# Side-chain replacements in a minibinder for a Sphingomonas DUF3060 protein

The starting design is a 68-residue minibinder whose two helices and connecting loop lie against a DUF3060 domain-containing protein from Sphingomonas. All structures and binding outcomes here are computed, not measured.

Target: MNNRRAFAIAAILSLAAFAGPAQANADFNGAGQQAELDCEGGAVDINGANNTLVIHGSCTRLTLQGAGNRITINLAKQASISITGADNDIRWKAAPTTKPKITSVGVGNKIYRAK

Starting binder: MSPKEKYEEAFKKMLAIIEKNAGKGPAKGGYSEDVADNYMPKKDAREVKKLAKEMQKQAKKINKEQQQ

The two are predicted to dock like this:
Amino acid sequence: MNNRRAFAIAAILSLAAFAGPAQANADFNGAGQQAELDCEGGAVDINGANNTLVIHGSCTRLTLQGAGNRITINLAKQASISITGADNDIRWKAAPTTKPKITSVGVGNKIYRAK
Amino acid sequence: MSPKEKYEEAFKKMLAIIEKNAGKGPAKGGYSEDVADNYMPKKDAREVKKLAKEMQKQAKKINKEQQQ
Repeated sequence: MNNRRAFAIAAILSLAAFAGPAQANADFNGAGQQAELDCEGGAVDINGANNTLVIHGSCTRLTLQGAGNRITINLAKQASISITGADNDIRWKAAPTTKPKITSVGVGNKIYRAK
Repeated sequence: MSPKEKYEEAFKKMLAIIEKNAGKGPAKGGYSEDVADNYMPKKDAREVKKLAKEMQKQAKKINKEQQQ
């Protein structure tokens, strides 16, 4: 009679309806680029050199690998920053009580709260 | 080598040196706005800076090529 287990496919469609981009992940790869990004409450991954980025959207995580990048980022209440590279300059903004977890490896990276 | 190849080579070498030195040092990161870089031998720190500058130089060339 009904030997079709395709009913699971209909359930997948239902999950897609709930799966709106509650956590958007942005991936930026650039060389000498200028851009404005919106992480929409999600993570952003950046790779490259000489990029100048302004990142909006209350980001939960910034991951950067590269050299000579300048980033201004708006962080979520619970957020982390992980930098690997050299001569990167990261200014972050957040609500007054926010204490992001910050990891920096490399040489000459600056990570500081913007006023 | 092309600018893209020089860029990728410098990037790979820089990350390799940083990774080799990761976790060496008295402080563990992750808790302050005043971030301490990992400890790195002077020779390695100089090489990382050199590779970073090369990567940045090649990034400028790549950007110009894309704009023609």

The binder's first helix lays Tyr7, Phe11, Met14 and Ile18 across a glycine- and alanine-rich surface. Its loop follows target residues 102–108, and its second helix runs from a salt bridge with target Asp87 to a hydrogen bond with target Gly32. Each trial modifies the working design, the best so far.

## Tyr7→His, Phe11→Tyr

What do these replacements do to predicted affinity?

They lower it sharply. In the binder's first helix, His7 loses tyrosine's hydrogen bonds to the backbone of target Gly30 and Ala49, perhaps for lack of reach. Tyr11 hydrogen-bonds to target Gln65 but leaves Gly66.

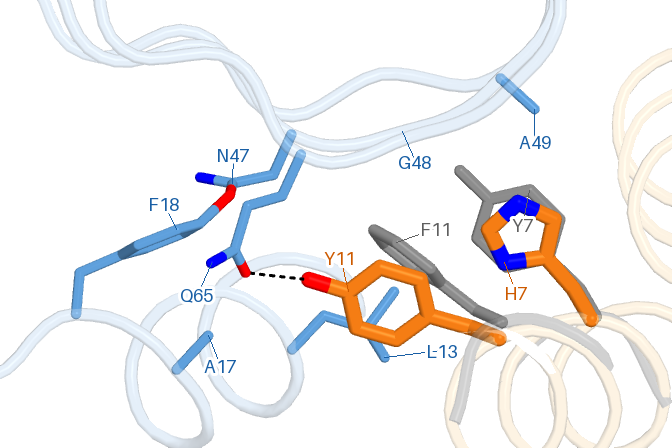
Tyr7→His and Phe11→Tyr near target Gly48, Ala49 and Gln65, with old side chains gray, new ones orange and target residues blue. In every panel, a dashed line is a polar contact in that particular model; the text counts only contacts that most of the models share.

## Ile18→Phe, Lys49→Gly

How would you characterise their impact on the modelled bound state?

It is greatly destabilised, with no reliable pose. Binder Ile18 originally rests on target Gly85, Val105 and Gly106, where a ring may fit poorly. Glycine at 49 cannot keep the salt bridge to target Asp87 and may loosen the second helix.

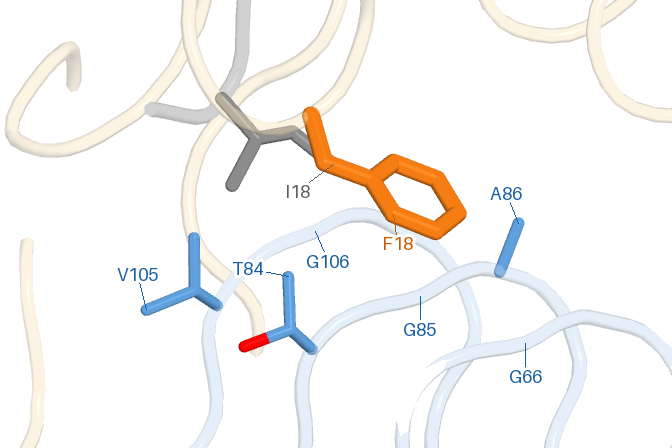
Ile18→Phe beside target Gly85, Val105 and Gly106.

## Ile18→Val, Val48→Met, Ala59→Ser

Suppose these three are introduced. What happens to predicted binding?

It decreases. The binder's smaller Val18 leaves target Gly85 and Gly106, and Met48 shifts onto them from Val107. Ser59 trades packing on target Ala49 for a hydrogen bond to Asn50. Binder Met40 also leaves Val107, so lost nonpolar cover may contribute.

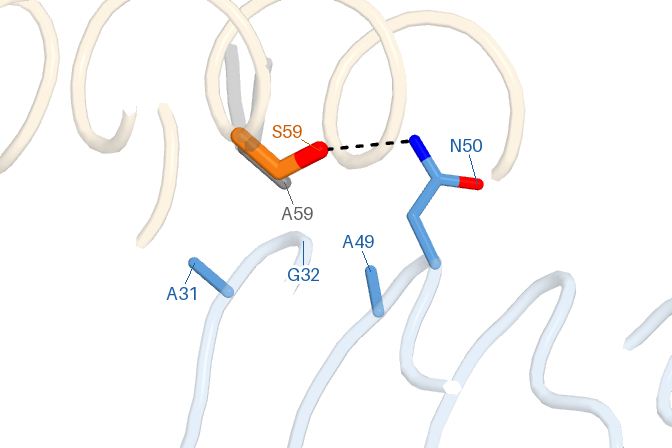
Ala59→Ser among target Ala31, Ala49 and Asn50.

## Leu15→Arg, Glu33→Lys, Asp37→Pro

How would these change the binder's expected engagement?

They weaken it greatly, leaving the placement uncertain. Binder Leu15 is peripheral, but the loop changes reverse a charge beside target Trp92 and remove the carboxylate of Asp37, which hydrogen-bonds to target Ser104 and Gly108. Proline may also distort the loop.

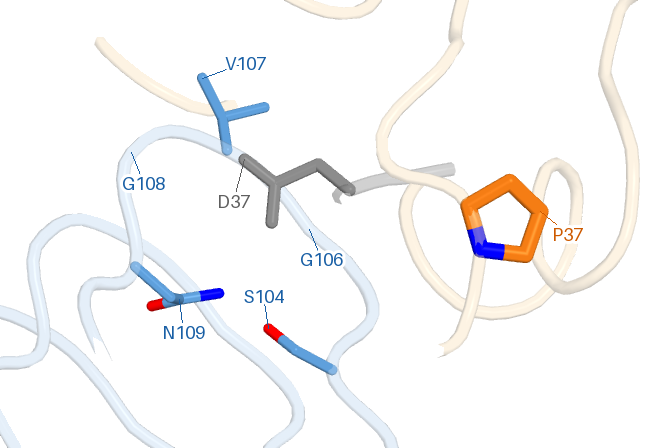
Asp37→Pro, overlaid on the earlier pose, near target Ser104 and Gly108.

## Glu33→Phe, Gln56→Met, Ala59→Phe

True or false: the binder is now predicted to bind less well than the working design.

True, far less well, and no dependable pose emerges. Binder Glu33 starts against target Trp92, Gln56 against Asn50, Ala67 and Gly68, and Ala59 against Ala31 and Ala49. That last, close fit may leave no room for phenylalanine.

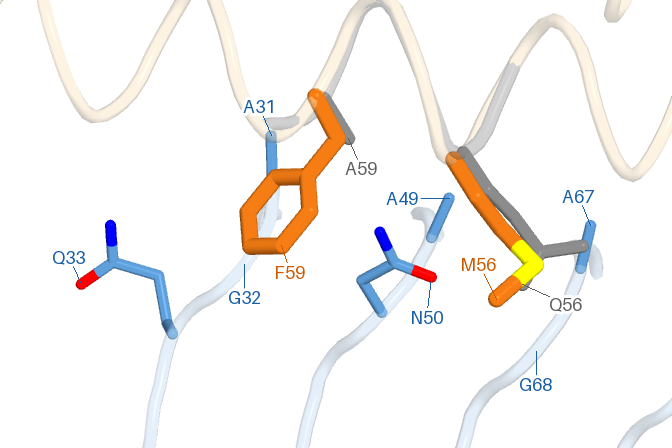
Gln56→Met and Ala59→Phe, overlaid on the earlier pose, near target Ala31, Ala49 and Asn50.

## Leu15→Arg, Val35→Gln, Ile62→Trp

What does this set do to computed affinity?

It cuts it steeply. Binder Arg15 stays marginal, Gln35 loses valine's packing on target Ile102, and Trp62 only grazes target Ala31 despite its size. Binder Tyr7 also leaves Ala31, suggesting that this end of the interface is dislodged.

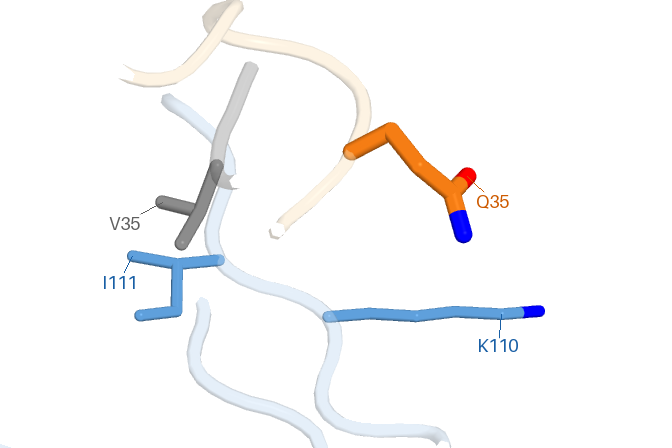
Val35→Gln near target Lys110 and Ile111.

## Ile18→Val, Asp37→Pro, Ala45→Leu

How does the predicted bound state respond?

It becomes much less stable, without a trustworthy pose. The binder loses bulk over target Val105, gives up Asp37's hydrogen-bonding side chain, and gains bulk beside target Val107, which Ala45 only brushes. Their effects cannot be separated.

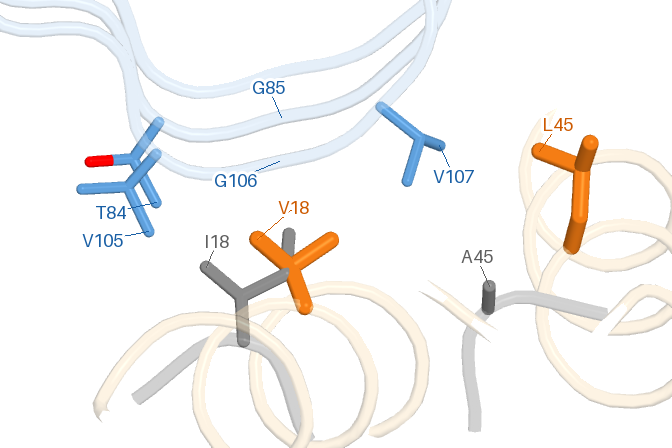
Ile18→Val and Ala45→Leu near target Val105, Gly106 and Val107.

## Phe11→Asn, Leu15→Gly, Ile18→Leu

With these in place, what happens to modelled binding?

It falls a long way. Binder Asn11 and Gly15 make no lasting contact, and Leu18 slides from target Val105 and Gly106 toward Thr84. The first helix loses much of its nonpolar face, and glycine may weaken the helix itself.

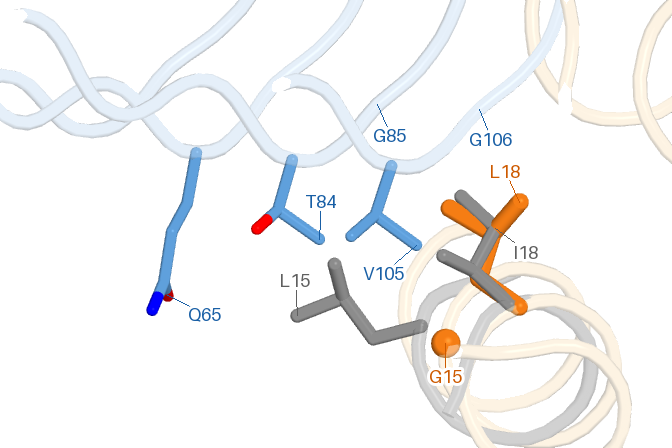
Leu15→Gly and Ile18→Leu near target Gln65, Thr84 and Gly85.

## Phe11→Asn, Asp37→Asn, Met55→Gln

How would these alter predicted engagement?

They leave it about the same, so the working design stays. Binder Asn11 loses target Gln65 and Gly66, Asn37 swaps hydrogen bonds for packing on target Val107, and Gln55 keeps only target Ala49. The contacts do not explain this tolerance, but neither Phe11 nor Asp37 appears indispensable.

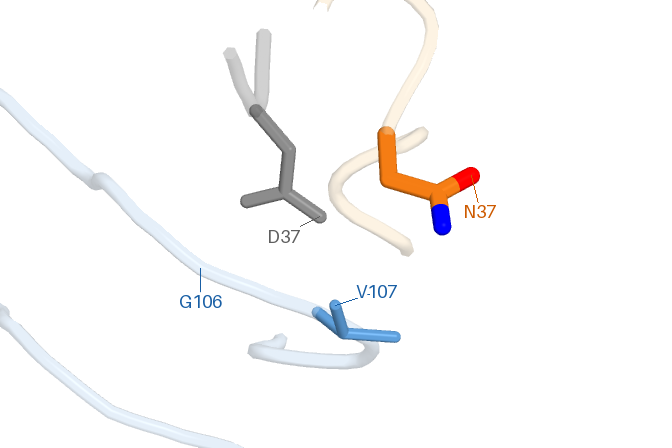
Asp37→Asn beside target Gly106 and Val107.

## Leu15→Tyr, Val35→Ala, Lys49→Leu

True or false: these replacements reduce predicted binding.

True, by a wide margin, and the binder finds no convincing position. Tyr15 enlarges a fringe residue, Ala35 offers less surface to target Ile102, and Leu49 cannot pair with target Asp87. Losing that charge is one plausible cause.

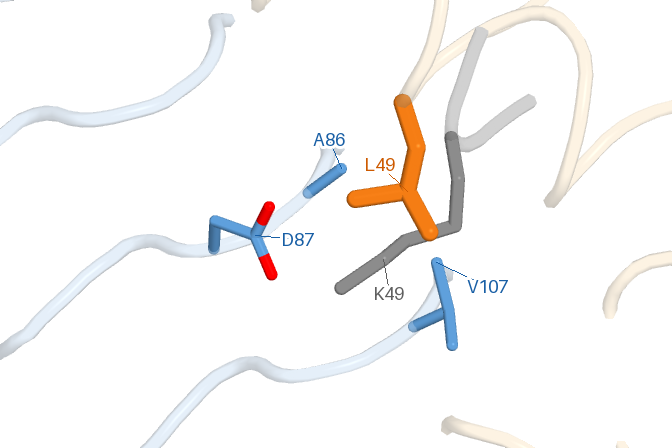
Lys49→Leu beside target Asp87 and Val107.

## Phe11→Leu, Asp37→Lys

What does this pair do to expected affinity?

It lowers it greatly. Binder Leu11 only brushes target Gln65, while Lys37 keeps none of aspartate's contacts. Since asparagine is tolerated at 37, lysine's length or positive charge may suit this loop poorly.

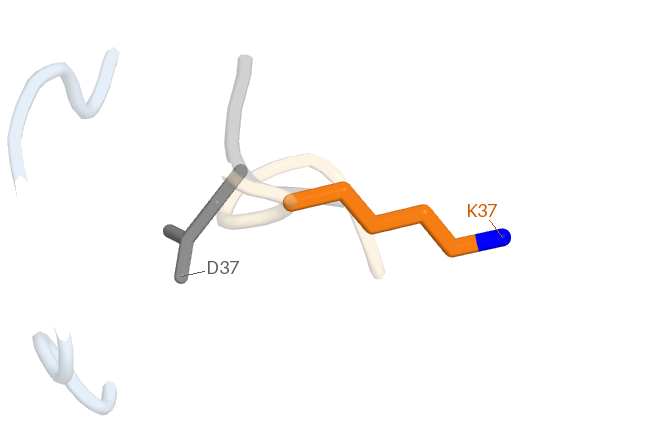
Asp37→Lys, with no target residue close enough to be drawn.

## Ala22→Leu, Ser32→Gly, Asn38→Thr

What is their impact on the computed bound state?

It is stabilised, and this becomes the working design. In the binder's loop, Leu22 reaches target Val105, which alanine misses. Thr38 keeps asparagine's contacts and adds packing and a backbone-to-backbone hydrogen bond with target Gly106. Binder Gly32 makes little contact. Together they probably seat the loop more closely, although Asp37 loses its bond to target Ser104.

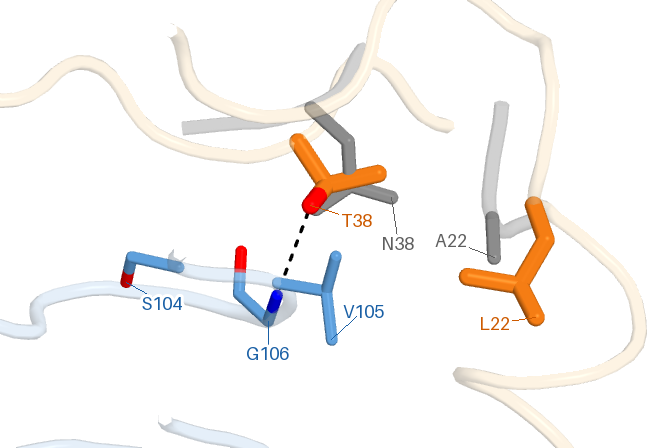
Ala22→Leu and Asn38→Thr beside target Val105 and Gly106.

## Val35→Phe, Lys49→Glu

If both are introduced, what happens to predicted binding?

It decreases. Binder Phe35 packs against target Ile102 and Ser104, improving on valine's light touch. Glu49 still meets target Val107 but puts a negative charge beside Asp87, and repulsion in place of a salt bridge likely outweighs the added packing.

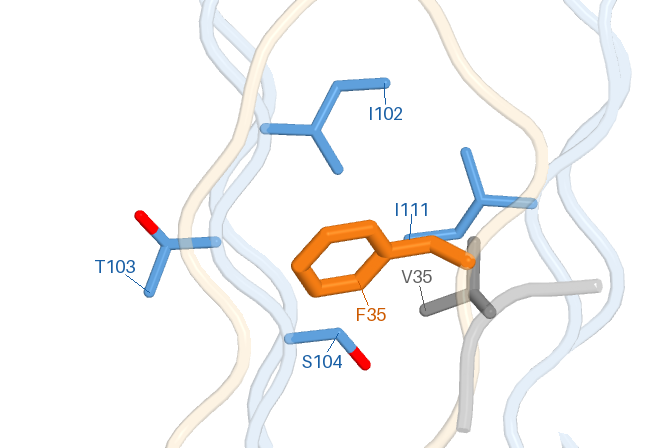
Val35→Phe near target Ile102 and Ser104.

## Ala27→Tyr, Val48→Tyr, Asn63→Leu

How would these change modelled engagement?

They weaken it severely, and no pose is well supported. Binder Ala27 has no regular contact to lose. Tyr48 may crowd target Val107, where valine fits, and Leu63 lacks asparagine's amide for bonding to the backbone of target Gly32.

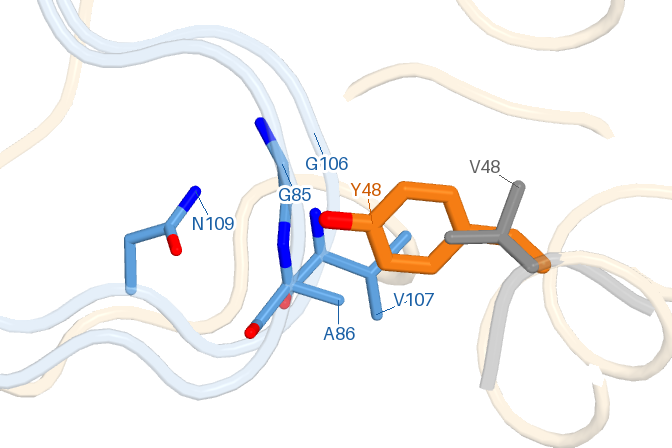
Val48→Tyr, overlaid on the earlier pose, near target Gly106 and Val107.

## Glu8→Asn, Phe11→Trp

True or false: the binder's predicted hold on the target is now weaker.

False; it is stronger, and both replacements carry forward. Binder Trp11 keeps target Gln65 and Gly66 and extends to Thr84, while Met14 gains target Ala86. A broad ring plausibly suits this surface, though Asn8, which like glutamate makes no sustained contact, could help indirectly.

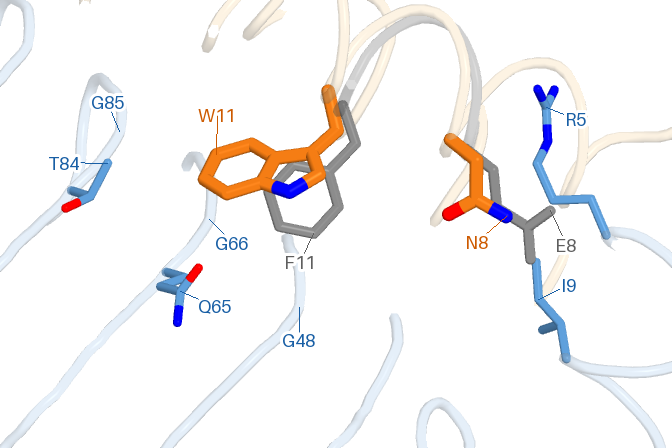
Glu8→Asn and Phe11→Trp, with target Gln65, Gly66 and Thr84.

## Met14→Gly, Asp37→Arg

What do these do to predicted affinity?

They reduce it drastically. Binder Gly14 abandons target Gly85 and Ala86, and Arg37 loses target Val107 and the hydrogen bond to Gly108. Neighbouring Thr38 loses its backbone pairing with target Gly106, suggesting that the loop lifts away.

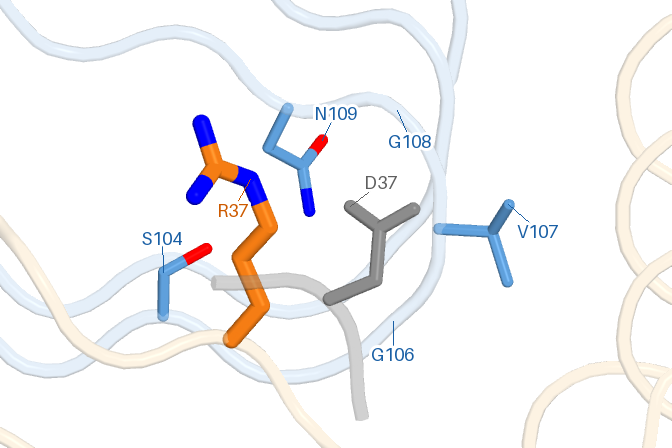
Asp37→Arg near target Ser104, Val107 and Gly108.

## Ala27→Gln, Val35→Asp, Asn63→Ala

How do these affect the modelled bound state?

It is essentially unaltered, and they are not kept. Binder Gln27 stays clear of the target, Asp35 leaves target Ile102 and Ser104, and Ala63 touches target Gly32 without asparagine's hydrogen bonds. A new contact between binder Lys60 and target Asn50 may partly compensate.

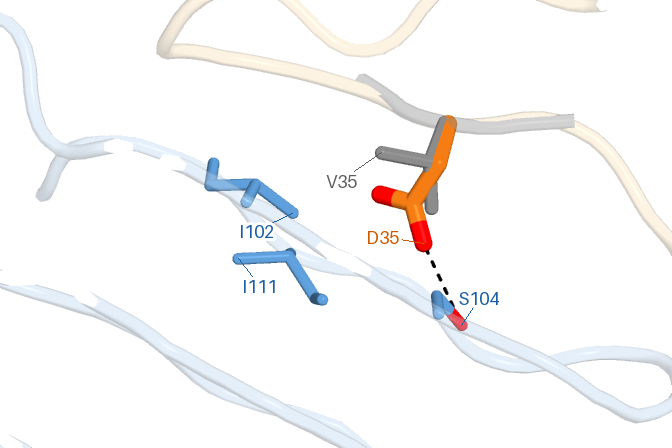
Val35→Asp near target Ile102, Ser104 and Ile111.

## Lys4→Gln, Ala36→Gly, Lys53→Arg

Suppose these go in. What happens to expected binding?

It increases, giving a new working design. Binder Gln4 loses lysine's contact with target Ile9, Gly36 still only skims target Ser104, and position 53 remains uninvolved. However, binder Asp34 now packs against target Ile111 and hydrogen-bonds to its backbone. Glycine's flexibility may permit this, though no trial isolates it.

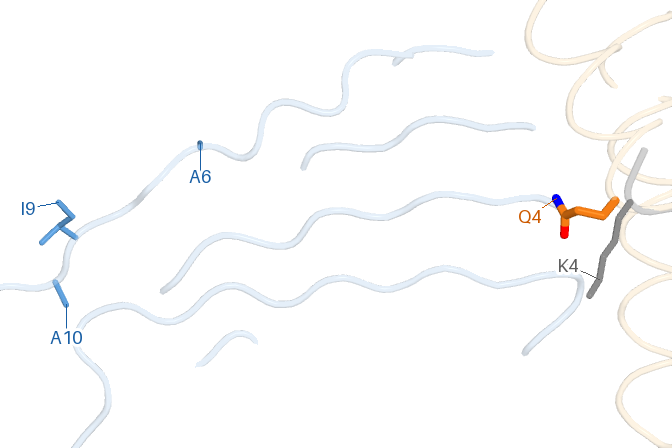
Lys4→Gln near target Ala6, Ile9 and Ala10.

## Trp11→Val, Gly32→Ile, Asp34→Val

How would these change predicted engagement?

They weaken it greatly. Binder Val11 retains just a trace of tryptophan's contact, at target Gln65. Ile32 loses glycine's backbone hydrogen bond to target Pro100, and Val34 loses target Ile111. Branched side chains may restrict the loop's shape.

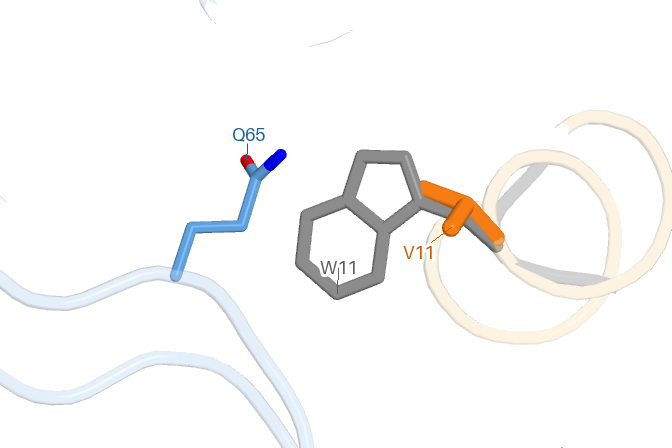
Trp11→Val beside target Gln65.

## The final design

The best design combines Ala22→Leu, Ser32→Gly, Asn38→Thr, Glu8→Asn, Phe11→Trp, Lys4→Gln, Ala36→Gly and Lys53→Arg. It is predicted to bind far better than the starting design, with a confidently modelled interface.

Final binder: MSPQEKYNEAWKKMLAIIEKNLGKGPAKGGYGEDVGDTYMPKKDAREVKKLAREMQKQAKKINKEQQQ

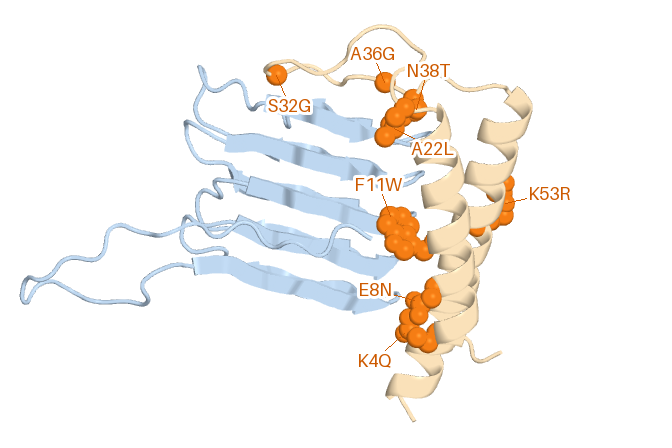
The final complex, with the target pale blue, the binder pale orange and side chains that differ from the start as orange spheres.

## What does this target want from a binder?

Every trial changes several residues, so individual preferences are inferences. On the binder's first helix, the predictions favor broad side chains covering the target's small residues: Tyr7 at Gly48 and Ala49, Trp11 at Gln65, Gly66 and Thr84, and Met14 at Gly85 and Ala86. Aliphatic Ile18 and Leu22 cover target Val105.

In the binder's loop, they favor glycine at 32 and 36 and short polar Asp34, Asp37 and Thr38, which hydrogen-bond to the backbone of target Ile111, Gly108 and Gly106, respectively. On the second helix, they favor compact Val48 against target Val107, positive Lys49 beside target Asp87, and small Ala59 against target Ala31 and Ala49.

The predictions argue against removing or reversing the charge at binder position 49, putting proline or a long basic residue at 37, glycine at 14 or 15, and large rings at 18, 48, 59 or 62.